The target, a universal stress protein from a Candidatus Bathyarchaeota archaeon: MDVFQTMFRRIMVATDGSPASEKAIEVAARLKLLIKESEVTVIHVSEPLPKVALKQGAENSHGIVVIPDSARADLVREKDEILEKARIMAEGIGIRVKLRSRTGDPASTIIDEAEKLGCDLIIIGGRGYGGFKNILGSVTTKVVNKFKGSVLVVK

The starting minibinder, 86 residues long: SVARRLEELPRFASPETFAALARALPRVSVEVDDDGYLYLRRSRRSPDGDELELYFKAKGTPQSFLAALIVALILFEAFRRRRRRR

This is the structural model for those sequences.
Amino acid sequence: MDVFQTMFRRIMVATDGSPASEKAIEVAARLKLLIKESEVTVIHVSEPLPKVALKQGAENSHGIVVIPDSARADLVREKDEILEKARIMAEGIGIRVKLRSRTGDPASTIIDEAEKLGCDLIIIGGRGYGGFKNILGSVTTKVVNKFKGSVLVVK
Amino acid sequence: SVARRLEELPRFASPETFAALARALPRVSVEVDDDGYLYLRRSRRSPDGDELELYFKAKGTPQSFLAALIVALILFEAFRRRRRRR
Repeated sequence: MDVFQTMFRRIMVATDGSPASEKAIEVAARLKLLIKESEVTVIHVSEPLPKVALKQGAENSHGIVVIPDSARADLVREKDEILEKARIMAEGIGIRVKLRSRTGDPASTIIDEAEKLGCDLIIIGGRGYGGFKNILGSVTTKVVNKFKGSVLVVK
Repeated sequence: SVARRLEELPRFASPETFAALARALPRVSVEVDDDGYLYLRRSRRSPDGDELELYFKAKGTPQSFLAALIVALILFEAFRRRRRRR
């Protein structure tokens, strides 16, 4: 019985462009090289309104935040670059990955997408932006605690 | 409790076999929580403080204990090979 081949058939890797998430992509790629039939999806989740754009946008009396067009274009370019870098890294190691870009709360979006795709493993960096050295980041902690499948954290 | 869950492991890996395999891996620790989830951690020390840790959480089935150990072995070997090129 090949339990290893039946447990890691669909793998999701979360990336925010941080060094820890890049290590997670490398680990996922090495697992795929070992489990040839596994499928790897790399997900990046953006928050809907970045803090920089909110600082430039003013709320009017109706609570509507206006974001300059130039700030919006920069944000789209940045998220495209994060996923493209992940693809290049994975291909450099010798695997192909599927890419997903989503907007929303990172932890719940990662979990929901993994469940929709039937992923049995999430691989995620142990420290994102703002993480502490001896503590998992907040997104990673939520994923570990709430995803019902397996979670591999790479630090 | 933890003792009761360990009694359910004999099909694919006994607790003794799992413990023996874990002791053979440097700097690997294994925990099982009250909900039966397996947690496997690997730490590496270097003079520069650069430490790559692996943290693996899985459902506490007998197959997941064996799979977690195999994953740790494979990844440990892969990272060890990269370091030997200094």

The binder's third strand runs along the target strand from Val151 to Lys155, joined to it by backbone hydrogen bonds. Beside it, the binder's third helix covers a greasy patch formed by target Phe4, Met7, Phe8 and Leu34. All structures here are computer models, and every effect on binding is predicted from them rather than measured.

Each step mutates the current lead, which at first is the starting design.

## Step 1: F12M, F56L, K57P

What happens with F12M in the first helix, plus F56L and K57P in the third strand?

Prediction: The trio is expected to reduce affinity, and is dropped.

The variant cannot be placed reliably. In the lead, binder Phe56 nestles against target Phe8 and Leu152, while Lys57 forms a backbone hydrogen bond with target Val151. Proline lacks an amide hydrogen and fits strands poorly, making it a plausible, though unproven, culprit.

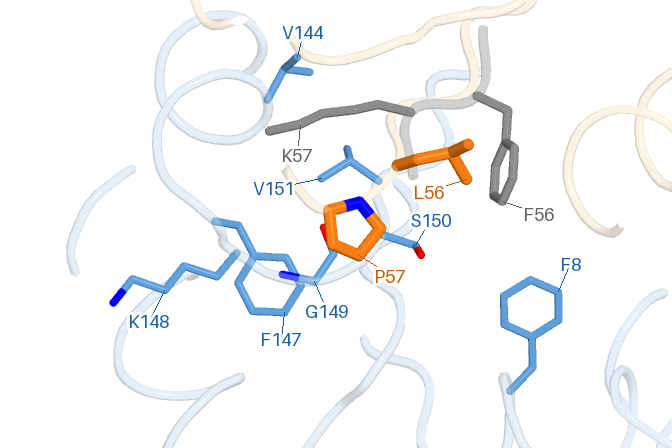
K57P and F56L laid onto the earlier design's pose near target Phe8, Val144 and Val151, with old side chains gray, new ones orange and target residues blue. In every panel, a dashed line is a polar contact in that particular model; the text follows the consensus of the predictions, so the two can differ.

## Step 2: V71T, R82K

How do V71T and R82K, both in the third helix, fare?

Prediction: They are predicted to be tolerated, leaving the lead unchanged.

Binder residue 71 shifts from target Phe8 to Leu152, and Lys82 makes a salt bridge to target Glu26 that the arginine lacked. That gain may be offset by putting a polar threonine among hydrophobic neighbors.

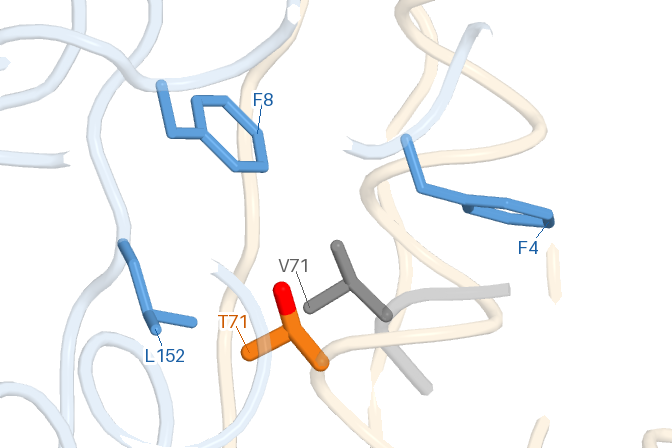
V71T with target Phe4, Phe8 and Leu152.

## Step 3: E51N, Y55L

What about E51N in a loop and Y55L in the third strand?

Prediction: Little change in affinity is expected, and neither is kept.

Binder Tyr55 lies against target Val144 and Val153. The variant's pose is too uncertain to tell whether leucine does likewise, so this tie deserves caution.

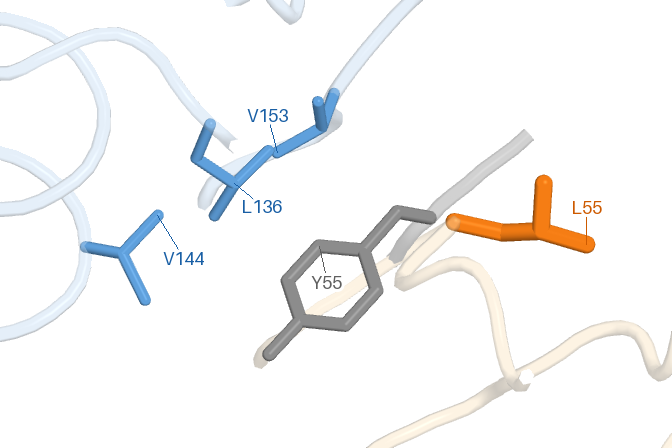
Y55L with target Leu136, Val144 and Val153.

## Step 4: A13V, F56M, I74R

What comes of combining A13V in a loop, F56M in the third strand and I74R in the third helix?

Prediction: The combination is expected to enhance affinity, and becomes the current lead.

Binder Val13 grazes target Asp2. Met56 keeps target Phe8 and Leu152 but loses Ser150 and Val151, while Arg74 keeps target Leu34 and lets go of Phe4. Elsewhere, binder Ala67 reaches target Phe4, Val71 reaches Leu31, and Glu51 gains a backbone hydrogen bond to Lys23. The benefit may come from this resettling, but no single mutation can claim it.

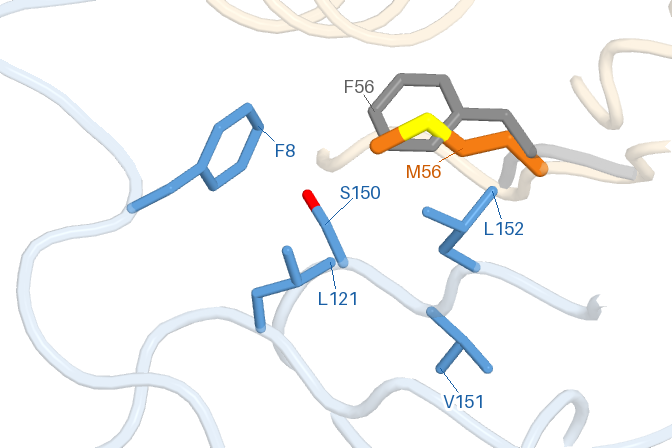
F56M with target Phe8, Leu121 and Leu152.

## Step 5: A68V, I70M

How does the third helix take A68V and I70M?

Prediction: The pair is predicted to be neutral, so the lead stands.

Binder Met70 leans on target Phe4 as isoleucine did, a like-for-like hydrophobic swap. Val68 loses alanine's faint touch on target Phe8, and binder Arg82 slips off target Arg30, apparently at little net cost.

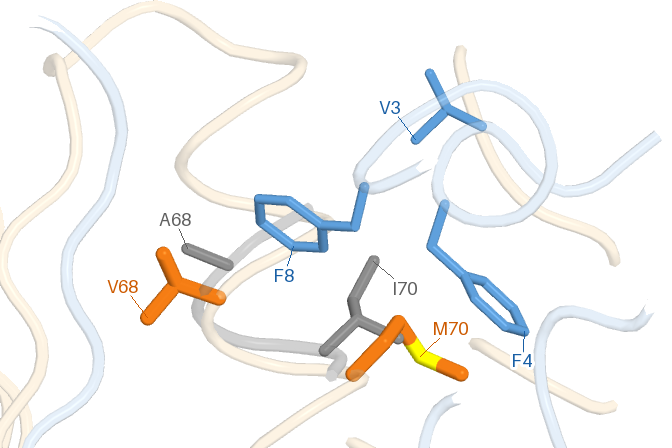
I70M and A68V with target Val3, Phe4 and Phe8.

## Step 6: Y37R, L54V

What follows from Y37R in the second strand and L54V in the third?

Prediction: These mutations are predicted to destabilize the complex, and are discarded.

No dependable pose emerges. Binder Leu54 sits against target Leu152 and Val154, and the shorter valine may not span that surface. Binder Tyr37 has no consistent target contact, though replacing it could disturb the binder's own fold.

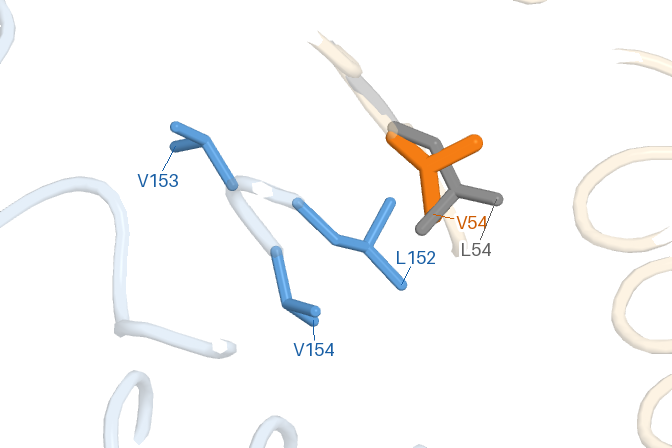
L54V with target Leu152, Val153 and Val154.

## Step 7: K59R, I70T

What do K59R in a loop and I70T in the third helix bring?

Prediction: Together they are predicted to be advantageous, and both carry forward.

Binder Arg59 brushes target Lys148 and Ser150 just as lysine did, and Thr70 still meets target Phe4. These unchanged contacts do not explain the gain.

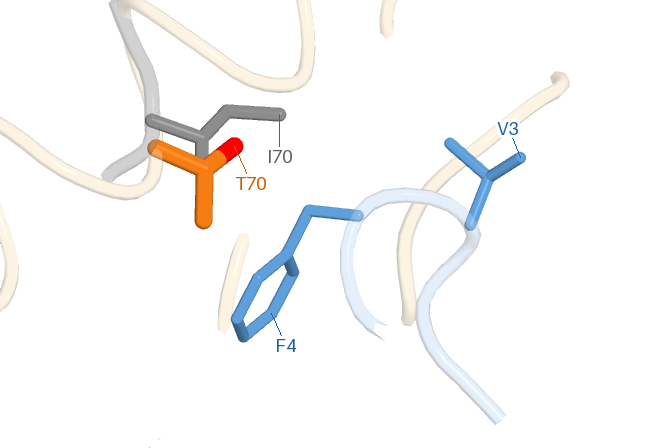
I70T with target Val3 and Phe4.

## Step 8: Y55D, F79H, R82S

What if Y55D in the third strand accompanies F79H and R82S in the third helix?

Prediction: The set is predicted to be damaging, and the lead stays.

Binder Asp55 keeps its backbone bond to target Val153 and adds a salt bridge to Lys155, but gives up the side-chain packing on Val153. His79 abandons phenylalanine's seat on target Glu26, Val27 and Arg30. Ser82 removes a like-charge encounter with target Arg30, but also the salt bridge that Arg82 now makes to Glu26. The new ion pair seems poor compensation for these losses.

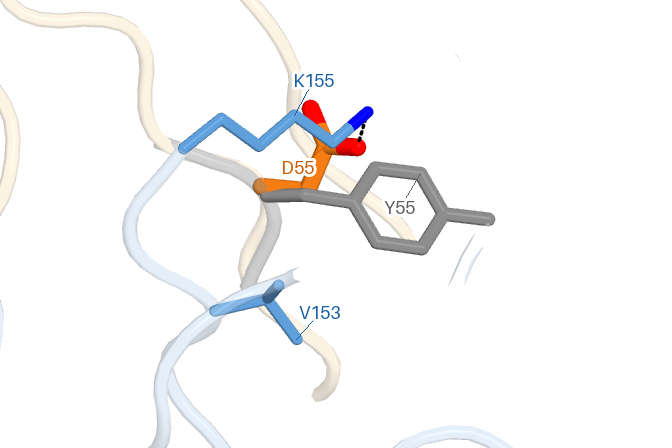
Y55D with target Val153 and Lys155.

## Step 9: T70F, A78V

What is the effect of T70F and A78V, two larger side chains in the third helix?

Prediction: Affinity is expected to fall, so both are set aside.

Binder Phe70 contacts target Phe4, as threonine did, and Val78 presses more fully against target Arg30 than alanine. Added bulk might crowd the helix, but the contacts give no clear reason.

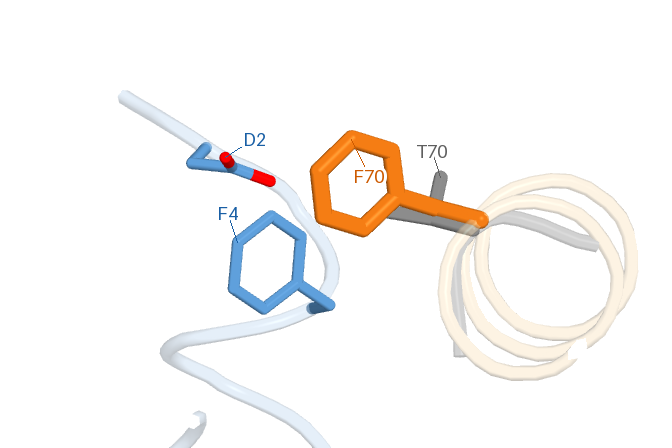
T70F with target Asp2 and Phe4.

## Step 10: F12Y, M56F

How does the design respond to F12Y in the first helix and M56F in the third strand?

Prediction: The pair is predicted to stabilize the complex greatly, and forms the new lead.

Binder Tyr12 preserves the packing and backbone bond that Phe12 has by now formed with target Val3. The restored Phe56 adds target Leu121 and Val151 to methionine's Phe8 and Leu152, and binder Arg59 settles against target Gly149. A broad, rigid ring probably fills this hydrophobic pocket better than a flexible chain, although Tyr12 may share the credit.

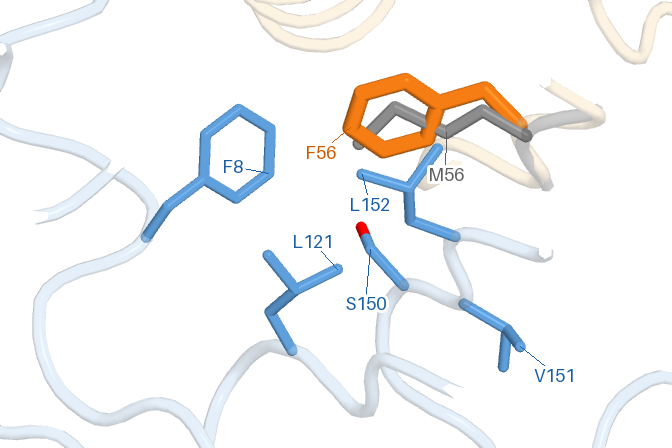
M56F with target Phe8, Leu121, Val151 and Leu152.

## Step 11: L54M, K57E

Where do L54M and K57E, both in the third strand, take the design?

Prediction: They are expected to reduce affinity sharply, and are not adopted.

The model finds no trustworthy arrangement. In the lead, binder Lys57 lies along target Val144 and Val151 and hydrogen-bonds to the backbone of Val144 and Phe147. Glutamate cannot donate such bonds and would likely repel the carbonyl oxygens there. Met54 may also fit target Leu152 and Val154 less snugly than leucine.

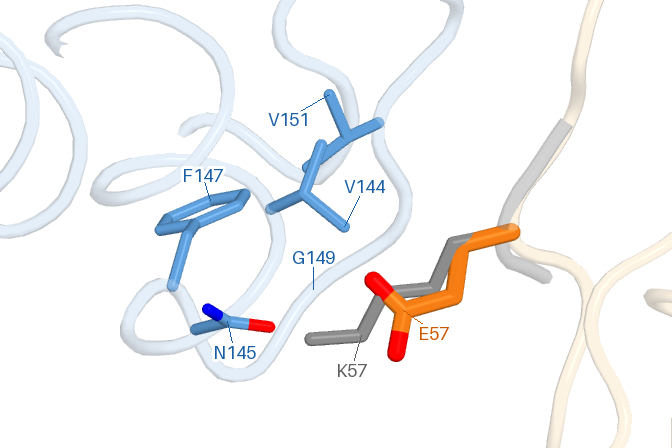
K57E with target Val144, Asn145, Phe147 and Val151.

## Step 12: Y55L, F56M, V71A

What results from Y55L and F56M in the third strand, with V71A in the third helix?

Prediction: This trio is predicted to be severely damaging, and is rejected.

Binder Leu55 keeps target Phe132 and the backbone bond to Val153, but its side chain leaves Val153. Met56 loses target Leu121 and Val151, and Ala71 no longer reaches target Leu31. Binder Ala67 also comes away from target Phe4. Shrinking these side chains together probably leaves the hydrophobic center underfilled.

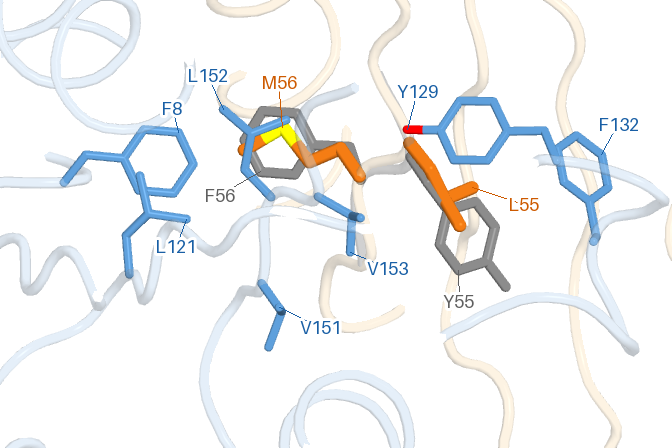
Y55L and F56M with target Phe8, Leu121, Phe132 and Val153.

## Step 13: Y12E, V13A, F56G

What about Y12E and V13A around the end of the first helix, plus F56G in the third strand?

Prediction: Strong destabilization is predicted, and the lead is retained.

The variant's position on the target is unresolved. Glycine at binder position 56 would empty the pocket by target Phe8 and loosen the strand, while Glu12 would put a charge where a ring meets target Val3. Either could outweigh trimming Val13, which only skims target Asp2.

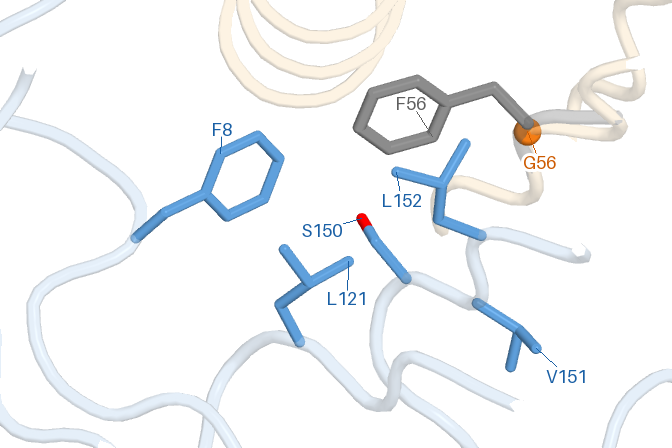
F56G with target Phe8, Leu121, Val151 and Leu152.

## Step 14: E51R, Q63E

What do the charge changes E51R, in a loop, and Q63E, in the third helix, do?

Prediction: Both together are predicted to be tolerated, without displacing the lead.

Binder residue 51 bonds to target Lys23 through the backbone, which may be why reversing its charge matters little. Glu63, like the glutamine, only lightly meets target Val3 and Met7.

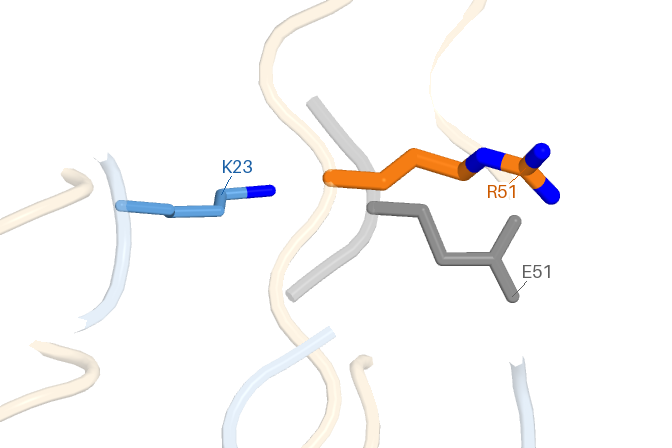
E51R with target Lys23.

## Step 15: Y12F, Y55L, F79H

How do Y12F in the first helix, Y55L in the third strand and F79H in the third helix fare?

Prediction: They are expected to reduce affinity, and none is kept.

Binder Phe12 holds target Val3 as tyrosine did. Leu55 stays with target Val153 but loses Phe132, and His79 again leaves target Glu26, Val27 and Arg30. Lost aromatic packing is the likely cost, though the mutations cannot be separated.

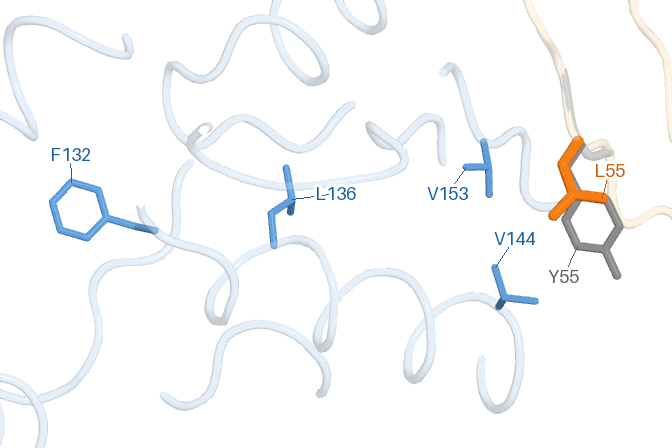
Y55L with target Phe132, Val144 and Val153.

## The resulting design

The best design comes from step 10: SVARRLEELPRYVSPETFAALARALPRVSVEVDDDGYLYLRRSRRSPDGDELELYFKARGTPQSFLAALTVALRLFEAFRRRRRRR

It carries F12Y, A13V, K59R, I70T and I74R. Its interface is modelled with confidence, and its predicted binding is far better than the start's.

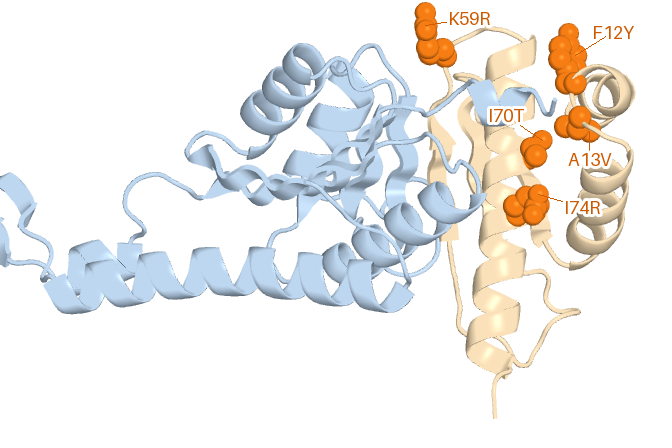
The final complex, target pale blue and binder pale orange, with side chains that differ from the start as orange spheres.

## What this target wants

The predictions favor a binder strand, residues 53 to 57, paired with target Val151 to Lys155. Along it they favor Leu54 against target Leu152 and Val154, Tyr55 bridging Phe132 and Val153, Phe56 in the pocket by Phe8 and Leu121, and Lys57 donating hydrogen bonds to the backbone of Val144 and Phe147.

Around that strand, they favor binder Val71 against target Phe4, Phe8 and Leu31, Phe79 across Glu26, Val27 and Arg30, and an aromatic residue 12 beside Val3. Binder position 70 does well with a modest side chain, while 51 and 63 appear permissive.

Most of this evidence comes from combined mutations, but the predictions argue against proline or glycine in the pairing strand, an acid at binder position 57, shrinking the central hydrophobic side chains, and trading aromatic packing for polar groups.